# A nanobody against a bacterial LAGLIDADG homing endonuclease domain

A glutamine stands among the hydrophobic and basic side chains of a helical face on this target, with an amide that can both donate and accept hydrogen bonds. The target is a bacterial LAGLIDADG homing endonuclease domain-containing protein, possibly just one domain of it, and the binder is a nanobody. All structures and binding effects here are computed, not measured, and may be mistaken.

Target sequence: MAIIRNAETIEAAKTLLRSYYERNGCIRFRQDQPEKGRLGGVELRFIVGNMNERREVSNALKVLSIPHGRVYRKQPTRRQWVVPLYTRVNIVRLLQLVQPENHENLLQRIQEIIKRKSKSESKLLDQN

Starting nanobody: EVQLVESGGGLVQAGGSLRLSCVASGITISNNLMAWYRQPPGNERDWVATIYDGFTLYADSVKGRFTVSRDNAKNTLYLQMNSLEPEDTATYYCWDFDNNIWGQGTLVTVSS

A model of the two together, with the target as the first chain:
């Protein structure tokens, strides 16, 4: 029987989320796909392998008051799920509170995507 | 041109208070993710506080003592610093995350 680690304090939640992110978390930087009606974005992922891990991550995020998106299966044939953070606000909150290794570089990369997206929108308006 | 200019730093005794201001020009900051960072002498820059819309977030070392706020009419970000400790001595920087713009900083020195 697996023991569920429900973080009850802010520090326990930070430690648990840091451990999960450093295990195999990542940030996805998706390019625009206007031909498919999709705009690019940023997604921070916690990759979990069972229901206990899913609950631990969701609970720790609640303790930090950081909402997450709908949990989805990473691939149909694998027992891996993603607990995603979308918006720049929630991703920055996580990175500032949890401070995983190289979080400052991750913050810089997110800023570069935001700046690139703003320039792309400006160029579209100029082109008519 | 977009600029962030911090002010309000100075010398203060431990237990005292200071209010820092960060005035933005060339851009409206009311909808941006804004933060305060500080760099103690000889150390790396540390995160202090973040504000976005109605939510605020603080580093553990300043929680309960510092308050970040903004005044949209003055396009200004504030950091109210109470119960200052010598460990709060640093150059304080205002950061607009959305535009990746830093101010040049204001020095706070807390003496015992």
């Amino acid at each position: 029987m697996a023991i569920i680690r429900n973080a009850e304090t802010i520090e326990a939640a930070k430690t648990l989320l840091r451990s999960y992110y450093e295990r195999n978390g990542c940030i996805r930087f998706r390019q625009d796909q206007p031909e498919k009606g999709r705009l690019g974005g940023v997604e921070l992922r916690f990759i979990v392998g069972n229901m206990n891990e899913r609950r631990e991550v969701s609970n720790a995020l609640k303790v930090l008051s950081i909402p997450h998106g709908r949990v989805y299966r990473k691939q149909p044939t694998r027992r891996q799920w993603v607990v995603p953070l979308y918006t720049r606000v929630n991703i920055v909150r996580l990175l500032q509170l949890v401070q995983p290794e190289n979080h400052e570089n991750l913050l810089q990369r997110i800023q570069e995507i935001i700046k690139r997206k703003s320039k792309s929108e400006s160029k579209l308006l100029d082109q008519n | 041109e977009v600029q962030l200019v911090e002010s309000g730093g100075g010398l203060v005794q431990a237990g005292g208070s200071l209010r820092l201001s960060c005035v933005a020009s060339g851009i409206t900051i009311s909808n941006n993710l804004m933060a305060w960072y500080r760099q103690p002498p000889g150390n790396e820059r540390d995160w202090v506080a973040t504000i976005y819309d109605g939510f605020t977030l603080y580093a553990d070392s300043v929680k309960g003592r510092f308050t970040v706020s903004r005044d949209n009419a003055k396009n200004t970000l504030y950091l109210q610093m109470n119960s200052l400790e010598p460990e709060d001595t640093a150059t304080y920087y205002c950061w607009d995350f959305d535009n990746n713009i830093w101010g040049q900083g204001t020095l706070v020195t807390v003496s015992s």

Numbering runs sequentially along each chain and follows no antibody scheme. The glutamine is target Q96, which hydrogen-bonds to binder Y37, W47 and T50. Replacements are always in the binder. Each mutant is built from and compared with the reference, the best design so far.

## The CDR loops on the helical face

Q: Binder A35 in CDR1 grazes target Q96. In CDR3, F97 lies against target V92, L107, I110, Q111 and I114, with a backbone hydrogen bond to Q111, and D98 forms a salt bridge with target R88. What do A35P, F97Y and D98H do together?

A: Predicted affinity decreases sharply, and no reliable pose emerges. Proline may distort the backbone, tyrosine brings a hydroxyl into a greasy patch, and histidine gives up the negative charge. Any of these could be responsible.

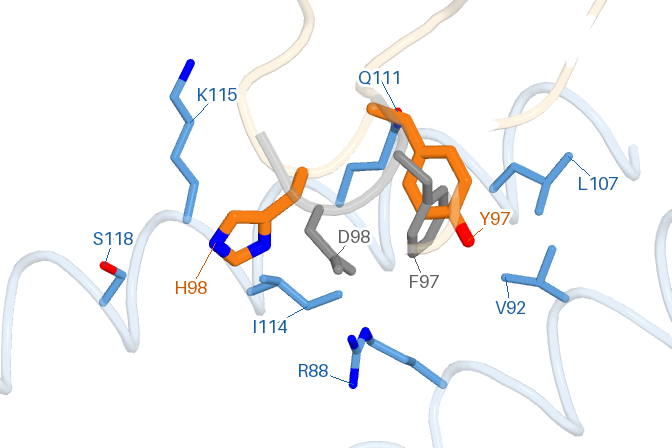
F97Y and D98H overlaid on the reference pose near target R88, V92, L107 and I114, with old side chains gray, new ones orange and target residues blue. Only one of the repeated predictions is pictured each time, with dashes for its possible hydrogen bonds; the discussion ignores those that don't recur across predictions.

Q: In CDR2, Y52 rests on target V89, while F55 has no lasting contact. What follows from Y52F and F55W, combined with D98T at the salt bridge to target R88?

A: Predicted binding is much weaker, with no dependable placement. The lost hydroxyl, the added bulk and the lost charge cannot be told apart.

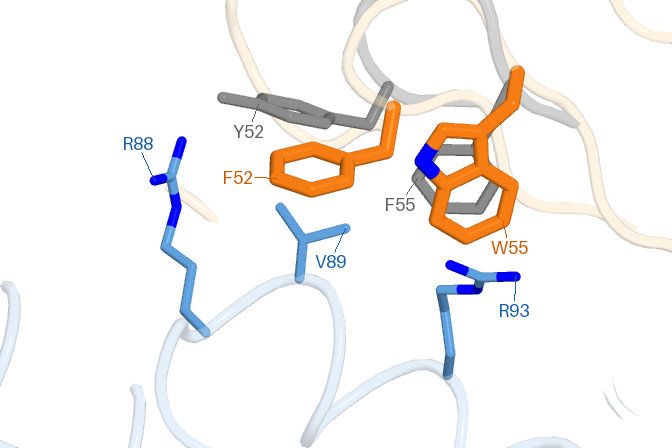
Y52F and F55W overlaid on the reference pose by target R88, V89 and R93.

Q: CDR2 residue L57 contacts target R93 and L97. How does L57N fare alongside F97L in the hydrophobic patch and D98E opposite target R88?

A: The complex becomes uncertain and predicted affinity decreases greatly. Glutamate keeps the charge, so reduced nonpolar contact at 57 and 97 is a plausible cause, though the longer acid could also matter.

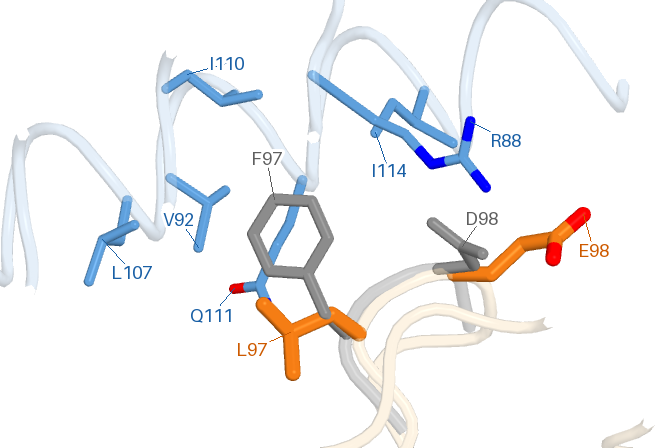
F97L and D98E overlaid on the reference pose near target R88, V92, L107 and I114.

Q: CDR1 residue L33 touches target V89 and V92, beside Y52 on V89 and F97 on V92. What is the effect of L33F, Y52W and F97L?

A: This mutant has far weaker predicted binding and no settled pose. Larger rings may crowd the valines while leucine underfills the neighboring patch.

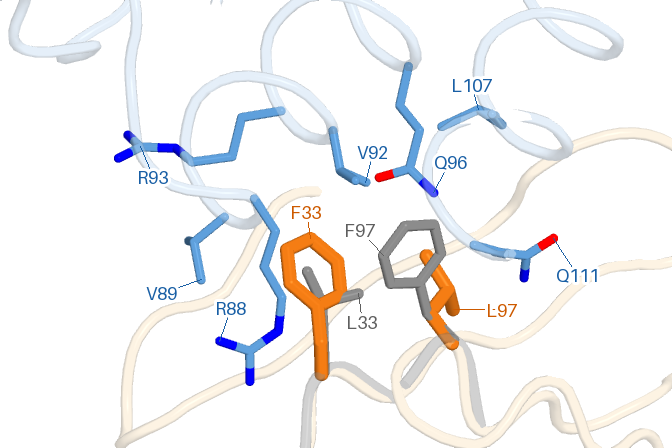
F97L and L33F overlaid on the reference pose around target V89, V92 and L107.

Q: F55 has no regular partner, L57 meets target R93 and L97, and F97 covers the patch around target L107. What about F55Y, L57Y and F97Q?

A: A large decrease in predicted affinity follows, without a trustworthy complex. A polar amide seems ill suited to the patch, but the tyrosines may contribute too.

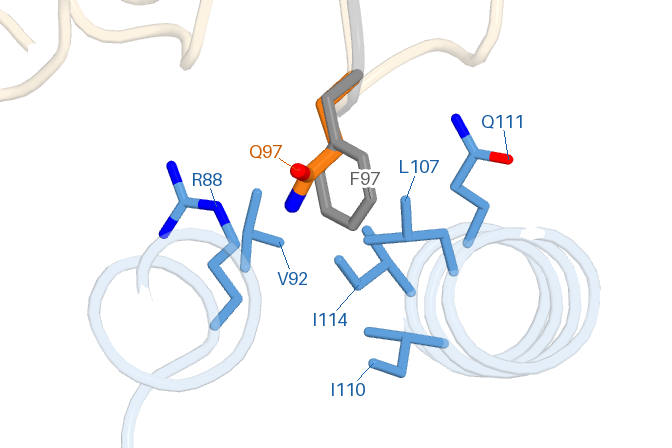
F97Q overlaid on the reference pose among target V92, L107, I110 and I114.

## The surface flanking target Q96

Q: L57 lies against target R93 and L97. What does L57F do alone?

A: Predicted affinity increases, and this mutant becomes the reference. F57 keeps both neighbors and also reaches target Q96, probably because its flat ring covers more of the helix. Elsewhere, the backbone hydrogen bond between binder N31 and target R88 is new, as is packing of D98 on target I114.

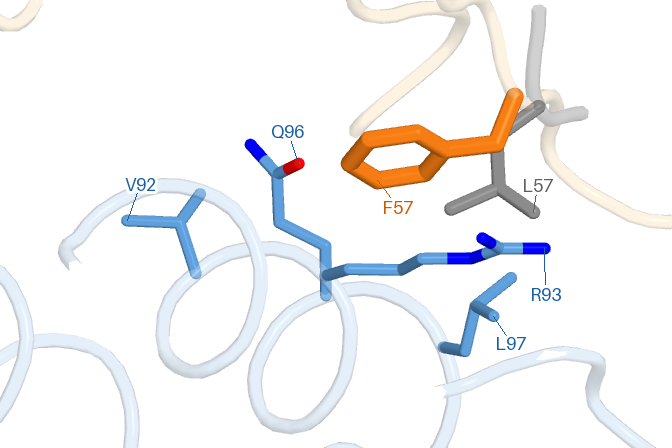
L57F beside target V92, R93, Q96 and L97.

Q: F97 contacts target V92, L107, I110, Q111 and I114. How does F97L perform by itself?

A: Predicted binding is much weaker, and the pose is unresolved. Leucine is hydrophobic but probably too small to span this patch. It may also explain part of the losses in the earlier mutants containing it.

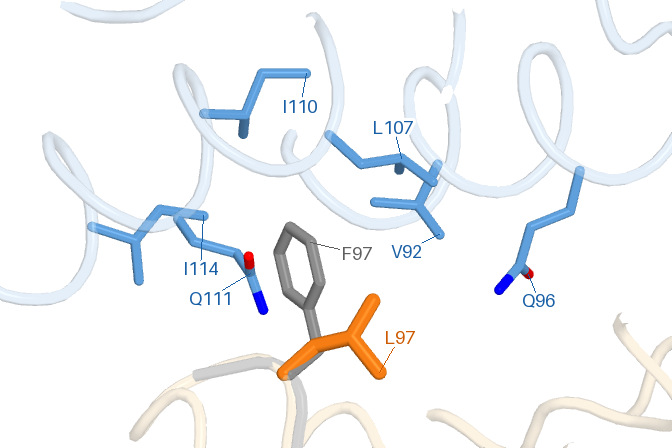
F97L overlaid on the reference pose near target V92, L107, I110 and I114.

Q: T50 in CDR2 hydrogen-bonds to target Q96. What happens with T50S?

A: Predicted affinity decreases steeply, leaving no convincing pose. Serine retains a hydroxyl, so the hydrogen bond alone does not explain this. Threonine's methyl may fill space or hold the hydroxyl in position.

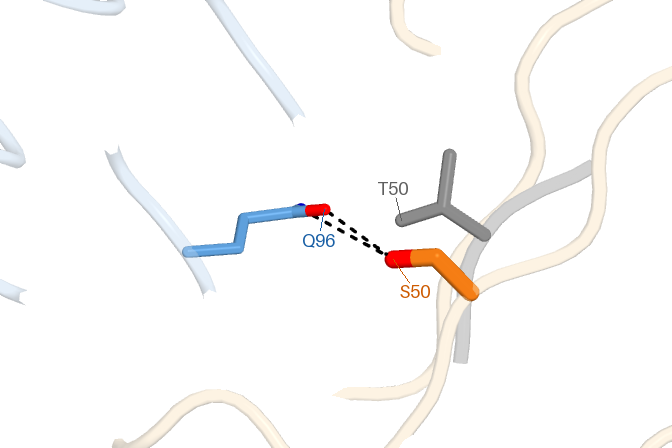
T50S next to target Q96.

Q: D98 pairs with target R88 and packs against R88 and I114. What is the result of D98S?

A: Predicted binding becomes far weaker, with the nanobody's position in doubt. Neutral serine cannot form the salt bridge, and in this reference there seems to be nothing to make up for it.

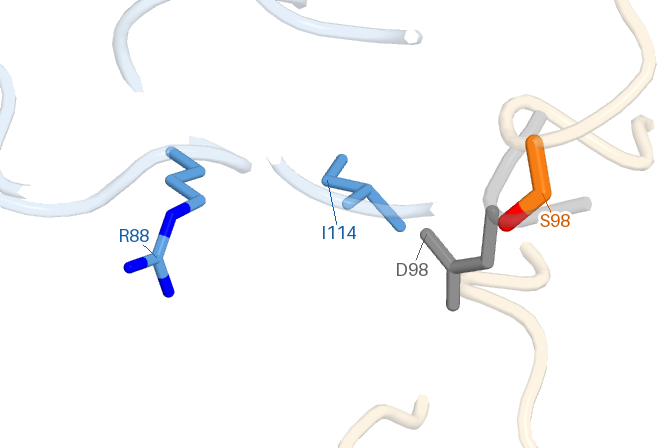
D98S near target R88 and I114.

Q: F57 covers target R93, Q96 and L97. Where does F57N lead?

A: It leads to a large decrease in predicted affinity and no credible pose. A small amide probably cannot replace the ring's contact with L97 and the nonpolar stem of R93.

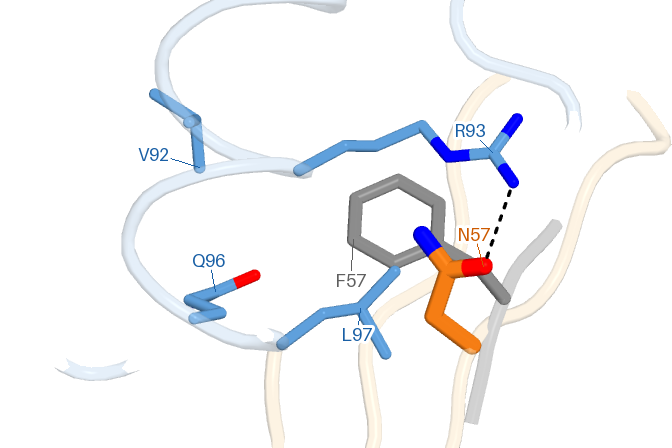
F57N facing target V92, R93, Q96 and L97.

Q: T50 offers its hydroxyl to target Q96. How does T50D compare?

A: Predicted binding is far weaker, and no firm pose is found. Aspartate can accept hydrogen bonds, but burying its charge is likely costly. Like serine, it also lacks threonine's branched shape.

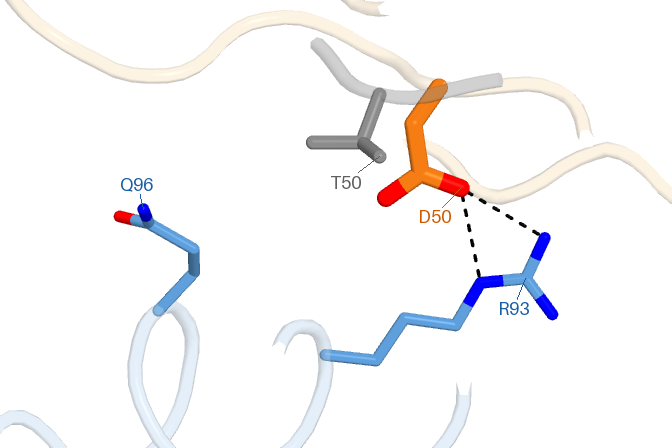
T50D near target R93 and Q96.

## CDR3 and its neighbors around target Q111 and R88

Q: F97 sits between target V92 and the helix bearing L107, I110, Q111 and I114. What does F97I change?

A: Predicted affinity decreases heavily, and the placement is unreliable. Together with the leucine result, this suggests that the patch needs the breadth of a ring as well as hydrophobicity.

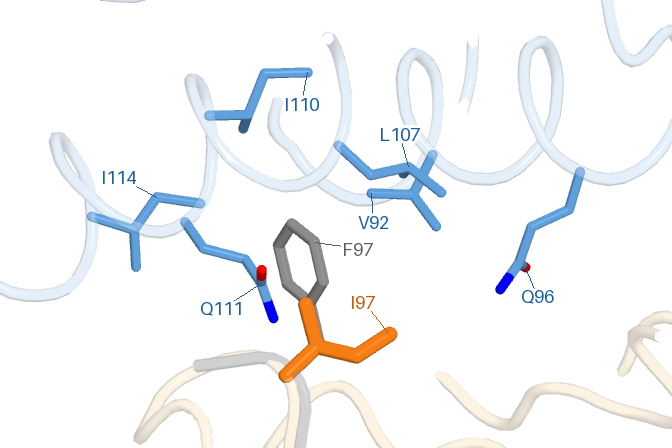
F97I overlaid on the reference pose among target V92, L107, I110 and I114.

Q: In this reference F55 touches target V89 and R93, T50 bonds to target Q96, and D98 meets target R88 and I114. What comes of T50S, F55M and D98S?

A: Much weaker binding is predicted, with no clear pose. T50S and D98S each cause a large loss alone, so little can be learned about methionine.

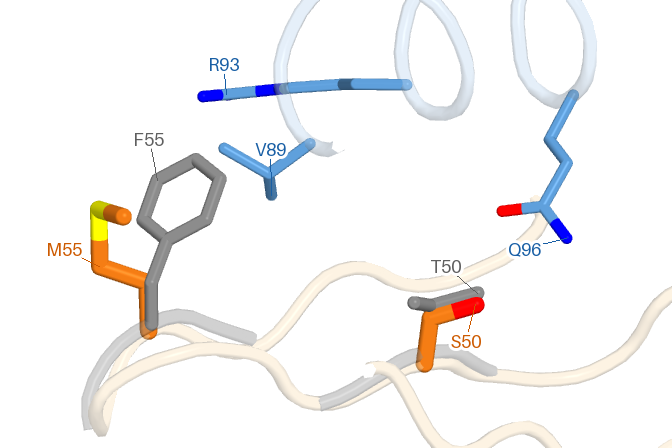
F55M and T50S overlaid on the reference pose by target V89, R93 and Q96.

Q: N100 in CDR3 packs on target Q111 and hydrogen-bonds to it. What is expected from N100S?

A: The pose loses definition, and predicted affinity decreases sharply. Serine may be too short to reproduce the amide's contact.

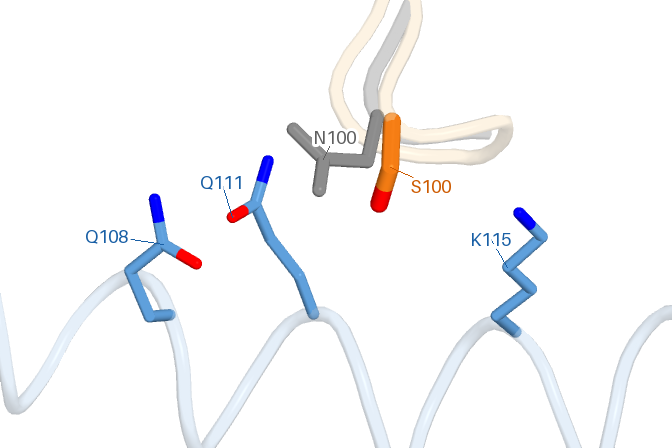
N100S overlaid on the reference pose near target Q108, Q111 and K115.

Q: Y52 contacts target R88 and V89, F55 contacts target V89 and R93, and W95 in CDR3 leans on target Q111. How do Y52F, F55Y and W95N fare?

A: Predicted binding is far weaker, without a dependable complex. Removing the large indole is a plausible cause, but moving a hydroxyl from 52 to 55 may matter as well.

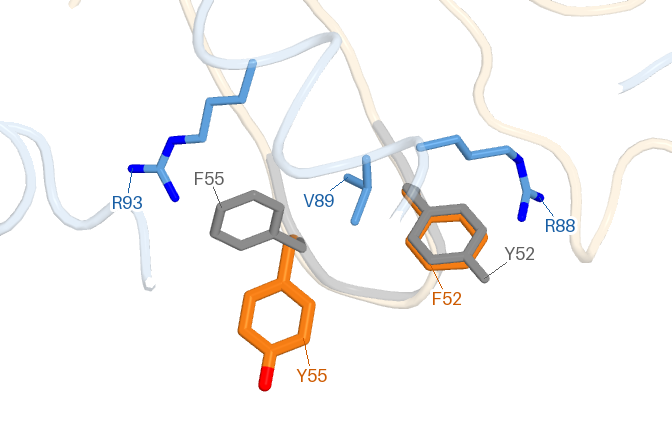
Y52F and F55Y overlaid on the reference pose beside target R88, V89 and R93.

Q: L33 packs on target R88, V89 and V92, D53 in CDR2 has no consistent partner, and D98 pairs with target R88 and touches I114. What do L33N, D53E and D98S do together?

A: Predicted affinity increases, making this the new reference, and the nanobody shifts on the target. E53 now forms the salt bridge with R88, S98 makes a backbone hydrogen bond with target K115, and N33 only brushes target Q111.

The framework gains contacts too. Y37 hydrogen-bonds to target H103, R45 pairs with target E104, and W47 has a backbone hydrogen bond with target Q99. Meanwhile, the N31 bond to R88 disappears, and F97 loses its contact with I110 and its backbone bond to Q111.

D98S is harmful alone but is accommodated here, perhaps because the longer acid at 53 takes over R88. No single replacement can be credited with the gain.

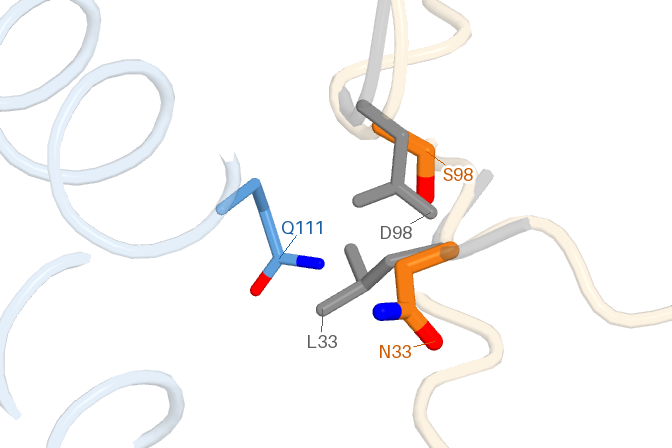
D98S and L33N near target Q111, with the old binder overlaid on the new pose.

## CDR2 against the helix from R88 to L97

Q: In the shifted pose, F57 rests on target V92 and R93. What does F57W do?

A: Predicted binding is much weaker. W57 keeps those contacts, adds target V89 and hydrogen-bonds to target Q96. However, binder Y37 loses its bond to Q96, W47 its backbone bond to Q99, and D60 its contact with target I10. The bulkier ring seems to gain local contacts at the framework's expense.

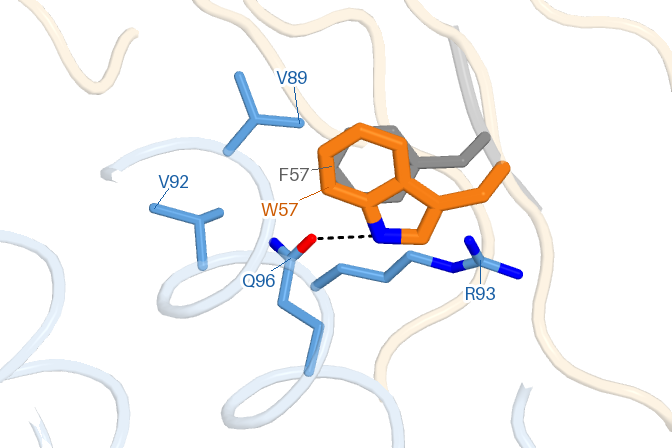
F57W against target V89, V92, R93 and Q96.

Q: E53 forms a salt bridge with target R88. What is the outcome of E53R?

A: Predicted affinity decreases greatly, and no reliable pose remains. Reversing the charge probably turns attraction to R88 into repulsion.

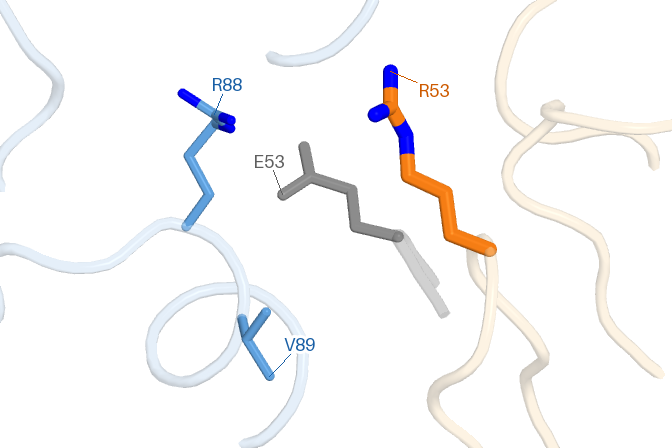
E53R overlaid on the reference pose near target R88 and V89.

## The whole interface

The best design carries L33N, D53E, L57F and D98S. Its predicted binding is far stronger than that of the starting nanobody, and its interface is modelled with confidence.

Final nanobody: EVQLVESGGGLVQAGGSLRLSCVASGITISNNNMAWYRQPPGNERDWVATIYEGFTFYADSVKGRFTVSRDNAKNTLYLQMNSLEPEDTATYYCWDFSNNIWGQGTLVTVSS

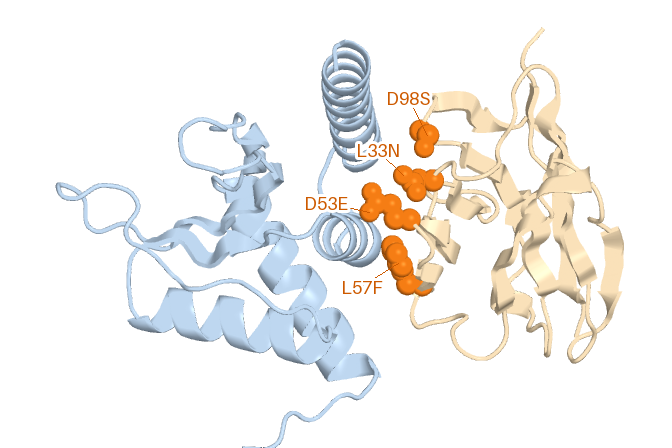
The final complex, with the target pale blue, the binder pale orange and side chains that differ from the start as orange spheres.

The predictions favor a binder that surrounds target Q96 with hydrogen-bonding partners, here Y37, W47 and T50. They favor phenylalanine at 57 against target V92 and R93, and at 97 against target V92, L107 and Q111. Target R88 appears to want an acid, supplied from 53 in the final pose and from 98 earlier.

Other contacts support this core, though most are not tested individually. Binder Y52 and F55 cover target V89, W95 lies on target E104 and L107, and S98 and N99 bond to target K115. Framework R45 and D60 pair with target E104 and K14, respectively.

The predictions argue against serine or aspartate at 50, asparagine or tryptophan at 57, leucine or isoleucine at 97, and serine at 100, although all but the tryptophan are tested only before the pose shifts. They also disfavor leaving target R88 without an acidic partner or facing it with a positive charge.